# A Nanobody at a Charged Helical Site on a PadR-Type Regulator

This site sets a problem of mixed chemistry. Its helices present arginines and lysines beside glutamates and aspartates, with leucines and a valine in between. A binder must cover the greasy patches while matching charges of both signs, and a side chain that suits one spot may clash with its neighbor. The target is the PadR N-terminal domain-containing protein from Bacteria, a transcription regulator; the binder is a nanobody of 119 residues. Every structure and every outcome below was computed, and none was measured.

Target sequence: MTQSQLDKIRLELRRGVLVLAVLASLKEAHYGYSLRKQLNDNGIEIDEGTLYPLIRRLAEQGLLDSEWQQGEGRERRYYQLSASGHSLLGQLTDEWQQLNGALSNLLGVKPEETA

Starting nanobody: QVQLVESGGGLVQAGGTLKLSCAASGSLPDNAEMAWYRQAPGKQRELVASIFLEIFIKYADSVKGRFTISKDNAENTLYLRMNSLKPEDTAVYYCKATYESEKYSIDYWGQGTQVTVSS

Modelled complex:
């Protein structure tokens, strides 16, 4: 297995949680830079070429609300979960918890030790 | 610099199957949105299918149920499996990749591959 193939496998693992991570962060309103910063600060590295199309897709599907804030000297588009977005976040959170429990059992790591 | 190279086109009888490939190389982000478009003679280029993060998949109504888009991230290759081909599917098929950031959006296009469906 080449290093490039290993890197792509690692990317696939991280990709599986991107939607959940973005939805979780958007429980509060964010604009693009602040959202990317919060994700990176929490160990979810995401580049602009992935984040912005994801935000756009989620908004197009009605999962996010957005608002331009116009004030003195600056205009920013803020995003936050819609009602449908909150519902999806709840469903994905439940799915993640079930997967985390199953994987912890297989790996020999109890979830309580990581909480 | 990004390069997209399509292959797999050709002549096929109605009802047949083809699989198109698009090899991507260069500085394209691993998670770039990718799509297939087609253009028949005298018509505008139209979206056939798009895929992003293997989660957000869209098909034109005219191909839904017959075509399947997929991506092999290990080979950095986009596919379009076309089943139950009809003469109306005759077109040049183009691969597209989109890079989008806060500041700009760039579309990359392949040169296309011809698909001809005979009755």
């Amino acid at each position: 297995m080449t290093q490039s193939q290993l890197d792509k496998i690692r990317l696939e693992l991280r990709r599986g949680v991107l939607v959940l991570a973005v939805l979780a962060s958007l429980k509060e309103a964010h604009y693009g830079y602040s959202l990317r910063k919060q994700l990176n600060d929490n160990g979810i590295e995401i580049d602009e070429g992935t984040l912005y199309p994801l935000i756009r897709r989620l908004a197009e599907q009605g999962l996010l609300d957005s608002e331009w804030q116009q004030g003195e000297g600056r205009e920013r588009r803020y995003y936050q979960l819609s009602a449908s977005g909150h519902s999806l976040l709840g469903q994905l959170t439940d799915e993640w918890q079930q997967l985390n429990g199953a994987l912890s059992n297989l790996l020999g790591v109890k979830p309580e030790e990581t909480a | 610099q990004v390069q997209l190279v399509e292959s797999g086109g050709g002549l096929v009888q109605a009802g047949g199957t083809l699989k198109l490939s698009c090899a991507a190389s260069g500085s394209l982000p691993d998670n770039a949105e990718m799509a297939w478009y087609r253009q028949a003679p005298g018509k505008q280029r139209e979206l056939v299918a798009s895929i992003f993060l293997e989660i957000f998949i869209k098909y034109a109504d005219s191909v839904k149920g017959r075509f399947t888009i997929s991506k092999d991230n290990a080979e950095n290759t986009l596919y379009l499996r076309m089943n139950s081909l009809k003469p109306e599917d005759t077109a040049v098929y183009y691969c597209k990749a989109t890079y989008e950031s806060e500041k700009y959006s760039i579309d990359y296009w392949g040169q296309g591959t011809q698909v001809t469906v005979s009755s």

Numbering runs sequentially along each chain. In the starting model, the nanobody's CDR2 lays F52, L53 and F56 over the target's L54 and its surroundings, while E54 pairs with the target's R15. From CDR1, D30 pairs with the target's K8 and E33 with its R56 and R57. In CDR3, Y99 and S101 meet the target's G49 and E48, and E100 and E102 lie against its Y52.

## S105→P

The first round changed S105, in CDR3, to proline. The serine had no lasting contact with the target.

The variant was predicted to bind worse, so the starting design remained the current lead. P105 could not be placed reliably in the model, and the contacts do not explain the result. Proline restricts the backbone, which may have disturbed the loop.

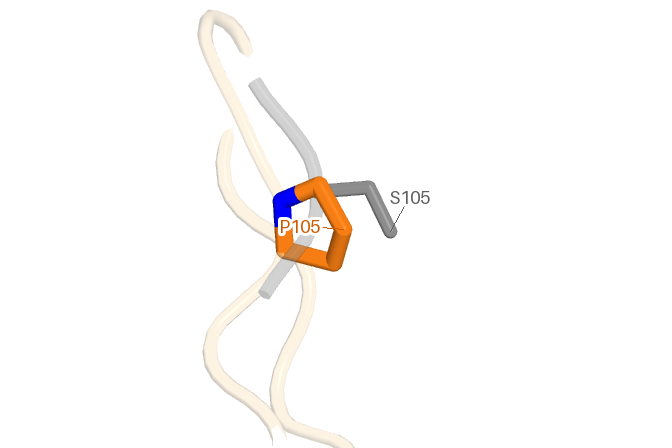
The S105→P substitution, with the old side chain in gray and the new one in orange; no target residue (blue) is close enough to be drawn. Throughout, dashed lines are the polar contacts of just the one model drawn; the text goes by what most predictions agree on, which may be fewer bonds.

## F56→E + Y99→H

This round paired two substitutions. F56, in CDR2, lay against the target's L54, R57 and Q61; Y99, in CDR3, rested on the target's G49.

The pair was predicted to bind far worse, and the lead did not change. Neither new side chain had a trustworthy position. Glutamate might have been expected to attract R57, but it cannot replace an aromatic ring over L54, which may be part of the cause. The round cannot divide the loss between the two positions.

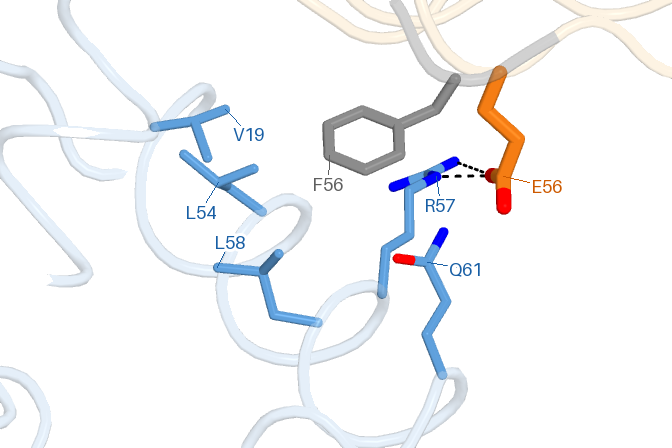
F56→E beside the target's V19, L54, R57, L58 and Q61.

## F56→W

Here F56 alone became tryptophan, again starting from contacts with the target's L54, R57 and Q61.

This variant was predicted to bind better and became the current lead, carrying W56 forward. The modelled tryptophan kept all three contacts, added L58 and formed a hydrogen bond to Q61. Y99 also gained a hydrogen bond to the target's E48. A likely reason is that the larger aromatic surface covers more of the patch while still offering a polar group.

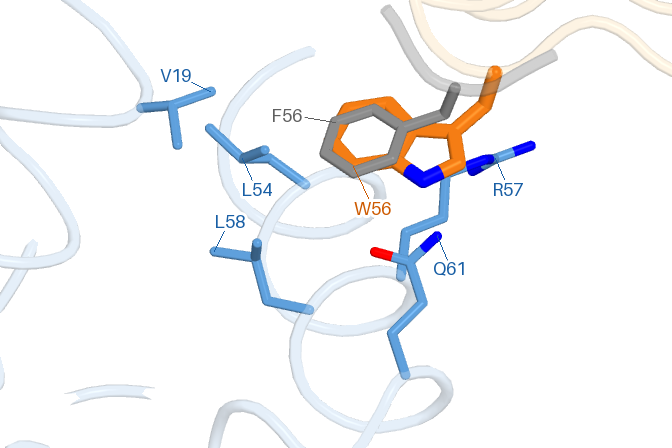
F56→W beside the target's V19, L54, R57, L58 and Q61.

## S101→T + K103→S

Both positions are in CDR3. S101 sat against the target's E48, and K103 only grazed the target's R74.

The pair was predicted to bind better, and both substitutions joined the lead. T101 kept the E48 contact, while S103 touched nothing steadily. Nearby, Y99 now met the target's D47 and hydrogen-bonded to it and to the backbone of G49, though E33 lost its salt bridge with R56 and E100 its contact with P53. Removing a lysine near R74 may have eased a repulsion between like charges, but the round does not separate the two edits.

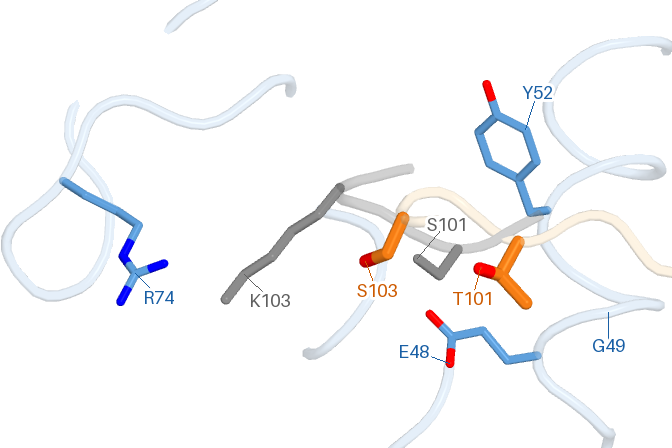
S101→T and K103→S beside the target's E48, G49, Y52 and R74.

## N31→D

N31, in CDR1, hydrogen-bonded to the target's R15 and lay against R15 and T50. The substitution put a negative charge there.

It was predicted to bind far worse, and the lead stood. On paper, an acid facing an arginine looks favorable, yet D31 had no dependable placement. The target's own acids, D47 and E48, are in the same region and may make added negative charge unwelcome, though the contacts do not settle this.

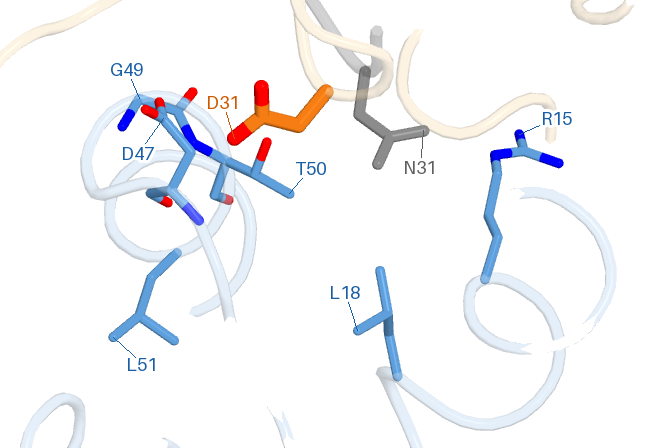
N31→D, laid onto the earlier design's pose, beside the target's R15, L18, D47, G49, T50 and L51.

## Y99→G

By this stage Y99 lay against the target's D47 and G49, with hydrogen bonds to D47 and to the backbone of G49. Glycine removed the whole side chain.

The variant was predicted to bind worse and was not adopted. G99 held no steady contact. E33 regained its salt bridge with the target's R56, but N73 lost its hydrogen bond to E12 and D30 was left close to D47, an acid near an acid. The loss of the tyrosine's contacts is the simplest explanation.

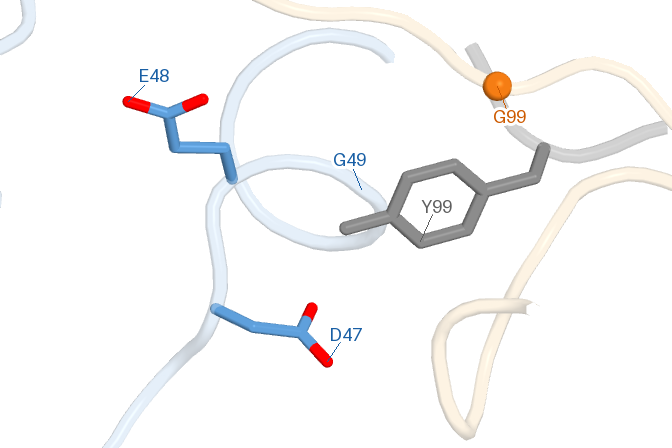
Y99→G beside the target's D47, E48 and G49.

## L53→N

L53, in CDR2, made a hydrogen bond from its backbone to the target's R15. Asparagine is similar in size but polar.

The prediction was far worse binding, leaving the lead as it was. N53 made only marginal contact with the target's V19 and L54, and the backbone hydrogen bond was gone. Contacts from N31, N73 and Y99 fell away too. A polar amide probably suits these apolar neighbors poorly.

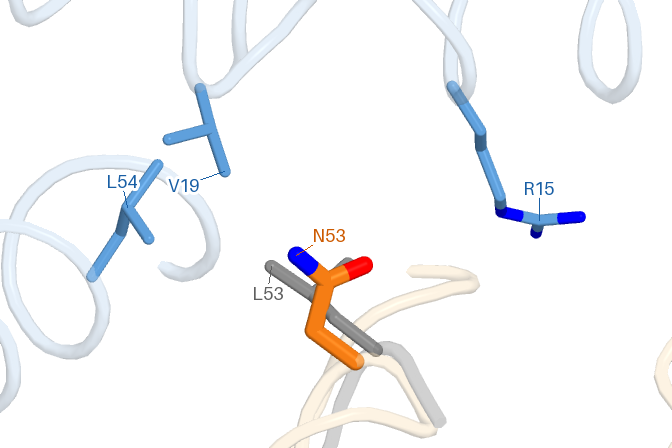
L53→N beside the target's R15, V19 and L54.

## N31→D + E102→R

Aspartate returned at position 31, whose asparagine touched the target's R15 and T50. It came with a charge reversal at E102 in CDR3, which lay against the target's Y52.

The pair was predicted to bind worse, and neither edit was kept. This time D31 was placed, with a salt bridge to R15 and contact with T50, and R102 still covered Y52. However, L53 lost its backbone hydrogen bond to R15, and Y99 its bond to the backbone of G49. One new salt bridge evidently did not secure a better prediction.

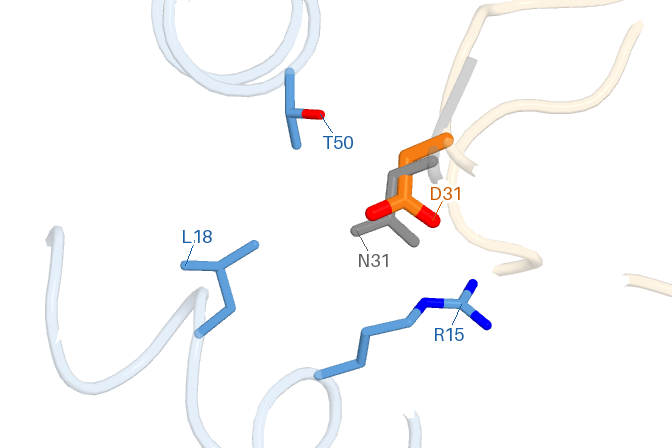
N31→D, from the paired round, beside the target's R15, L18 and T50.

## L28→I + N31→D

L28, in CDR1, had no steady target contact; N31 still had its contacts with the target's R15 and T50.

Together the substitutions were predicted to bind far worse, and the lead was unchanged. Neither new residue could be positioned with confidence. The result resembles that of N31→D alone, so it says little about L28→I.

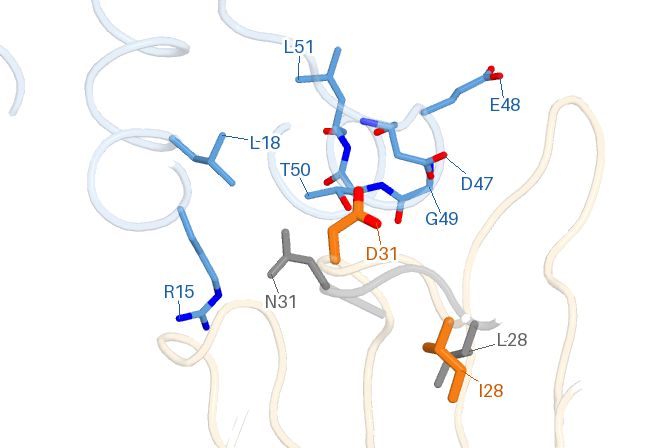
L28→I and N31→D, laid onto the earlier design's pose, beside the target's R15, L18, D47, E48, G49, T50 and L51.

## E54→L + Y99→I

In the lead, E54 of CDR2 made only slight contact with the target's R15, while Y99 held D47 and G49. Both became aliphatic.

The variant was predicted to bind worse and was set aside. Neither L54 nor I99 of the binder kept a steady contact, although L53 moved against the target's R15. Isoleucine has no polar group to hydrogen-bond with D47, a plausible contributor, but the share due to E54→L is unknown.

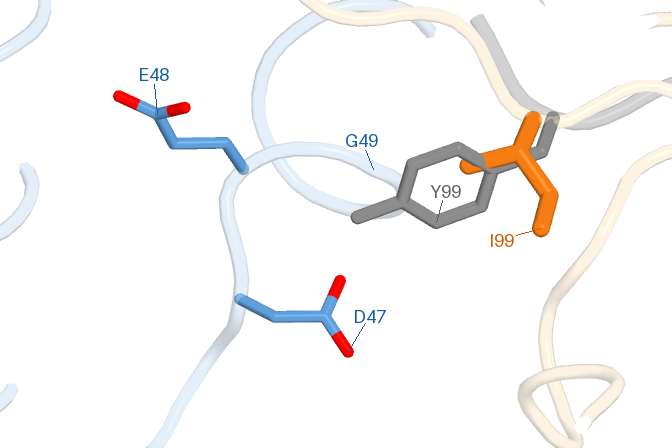
Y99→I, from the paired round, beside the target's D47, E48 and G49.

## Y99→R

Arginine now replaced Y99, whose partners were the target's D47 and G49. With D47 and E48 close by, a positive charge might seem a natural match.

Even so, the substitution was predicted to bind worse, and tyrosine stayed in the lead. R99 found no lasting partner. E100 regained contact with the target's P53 and E102 a hydrogen bond to Y52, without rescuing the prediction. Charge attraction apparently did not make up for the lost tyrosine contacts.

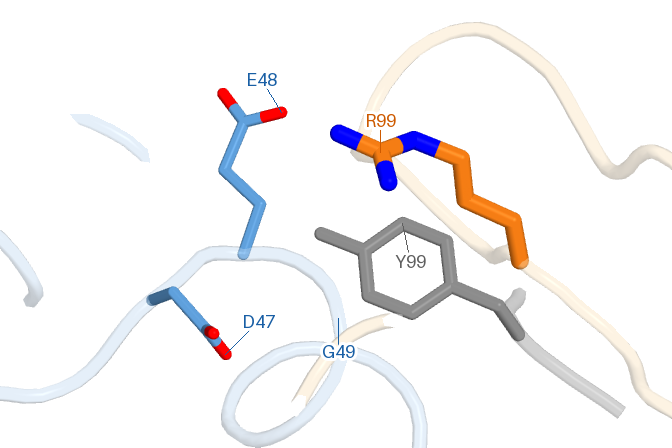
Y99→R beside the target's D47, E48 and G49.

## N31→D + L53→I

This round joined aspartate at N31, the neighbor of the target's R15 and T50, with isoleucine at L53, whose backbone bonded to R15.

The pair was predicted to bind far worse and was not carried forward. Neither side chain had a reliable position. Since N31→D alone had fared as badly, the effect of L53→I cannot be read from this result.

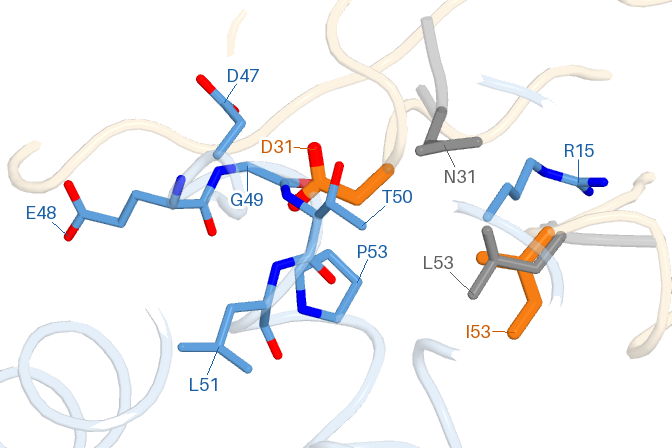
N31→D and L53→I, laid onto the earlier design's pose, beside the target's R15, D47, E48, G49, T50, L51 and P53.

## A32→I + E102→R

A32, in CDR1, had no steady target contact, and E102 lay against the target's Y52.

This pair was predicted to bind better, and both I32 and R102 entered the current lead. I32 only brushed the target's G49, and R102 stayed against Y52. Elsewhere P29 reached D47, A74 reached K8, and the backbone of N31 bonded to T50, while D30, N73 and Y99 each lost a contact. Reducing negative charge near the target's E48 may have helped, but neither edit was tested alone.

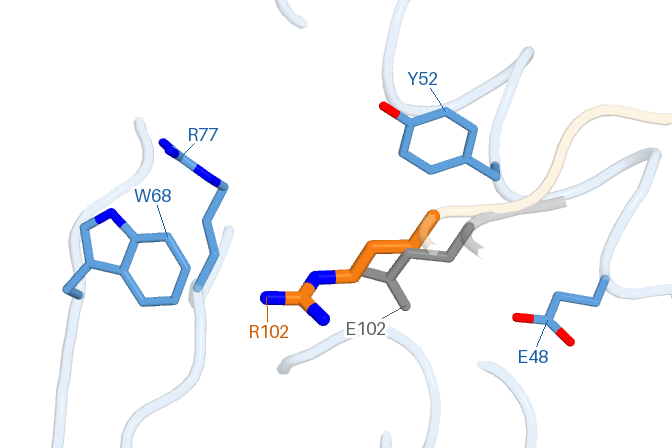
E102→R, from the paired round, beside the target's E48, Y52, W68 and R77.

## N31→Y

N31 now rested on the target's T50, with a hydrogen bond from its own backbone to that residue. Tyrosine brought a large aromatic ring with a hydroxyl.

The variant was predicted to bind better and became the current lead. Y31 lay against the target's L11, R15, L18 and T50, its side chain hydrogen-bonded to the backbone of L11 and R15, and its backbone bond to T50 remained. D30, L53 and D72 also gained contacts. An uncharged side chain with both greasy and polar parts appears to suit this mixed pocket.

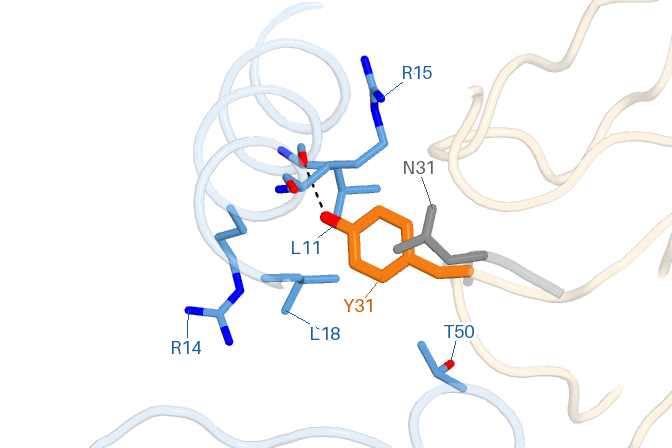
N31→Y beside the target's L11, R14, R15, L18 and T50.

## Y31→N + R102→E

This round returned two positions to their starting residues. Y31 had the broad contacts just described, and R102 lay against the target's Y52.

The double reversal was predicted to bind worse, so Y31 and R102 stayed. N31 kept R15, T50 and its backbone bond but lost L11 and L18; E102 still met Y52. N73 regained E12, while D30, E54 and D72 lost contacts. The smaller surface at position 31 probably contributed, though R102→E may have as well.

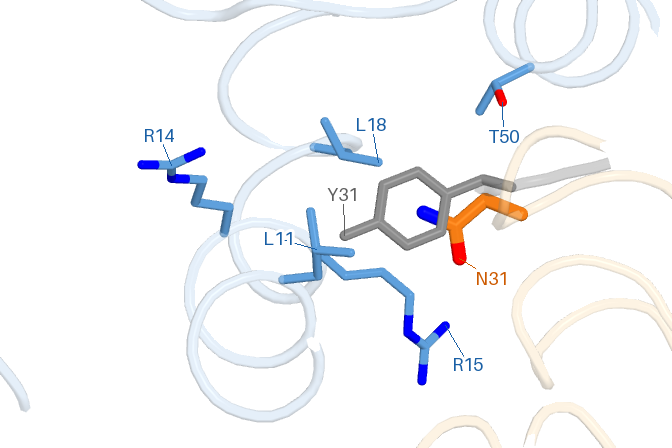
Y31→N, from the paired round, beside the target's L11, R14, R15, L18 and T50.

## I55→W

I55, in CDR2, came only marginally near the target's V19. Tryptophan offered far more surface.

It was predicted to bind worse, and isoleucine was retained. W55 did settle against V19, so the contacts alone do not explain the result. The bulk may carry a cost elsewhere.

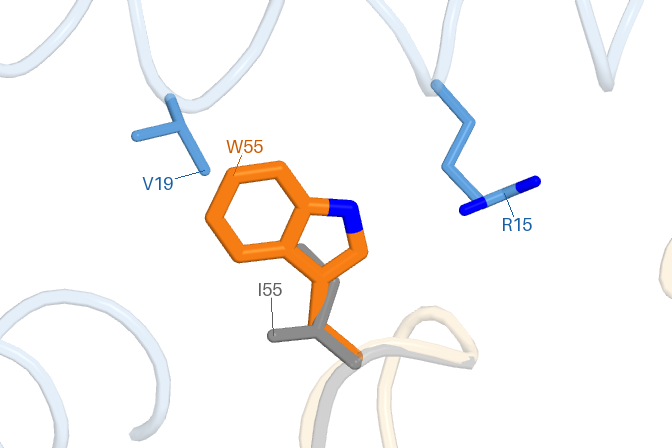
I55→W beside the target's R15 and V19.

## The Final Design

The best design overall was the one reached with N31→Y. It also carries A32→I, F56→W, S101→T, E102→R and K103→S, and it is predicted to bind far better than the starting nanobody.

Final nanobody: QVQLVESGGGLVQAGGTLKLSCAASGSLPDYIEMAWYRQAPGKQRELVASIFLEIWIKYADSVKGRFTISKDNAENTLYLRMNSLKPEDTAVYYCKATYETRSYSIDYWGQGTQVTVSS

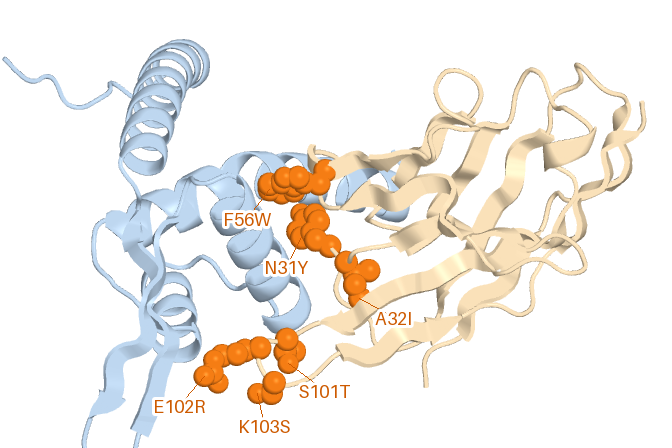
The whole final complex, with the target in pale blue, the binder in pale orange and the side chains that differ from the start as orange spheres.

## What This Target Wants from a Binder

The predictions favor a binder that covers the target's leucine-rich patches with large side chains able to form hydrogen bonds as well. At position 56, tryptophan over L54, R57, L58 and Q61 is preferred to phenylalanine. At position 31, tyrosine reaching L11, R15, L18 and T50 is preferred to asparagine, while aspartate did poorly in every round that included it, even when it paired with R15.

Position 99 favors tyrosine, beside D47 and G49. Glycine and arginine were each predicted to be worse alone; isoleucine and histidine were tried only in pairs that also fell short. Position 53 favors leucine over asparagine, with isoleucine unresolved. In the final model, E33 and E100 supply acids for R56 and R57, and E54 for R15; these pairings look worth keeping, though only E54 was varied, and only in a pair.

Other lessons are less certain. T101 with S103, and I32 with R102, were favored as pairs, so no single member can be credited. Away from the main contacts, the predictions disfavor proline at 105 and tryptophan at 55. The broader caution is to avoid choosing a residue by charge matching or added contact alone: D31, R99 and W55 each looked reasonable on one of those grounds, and none improved the prediction.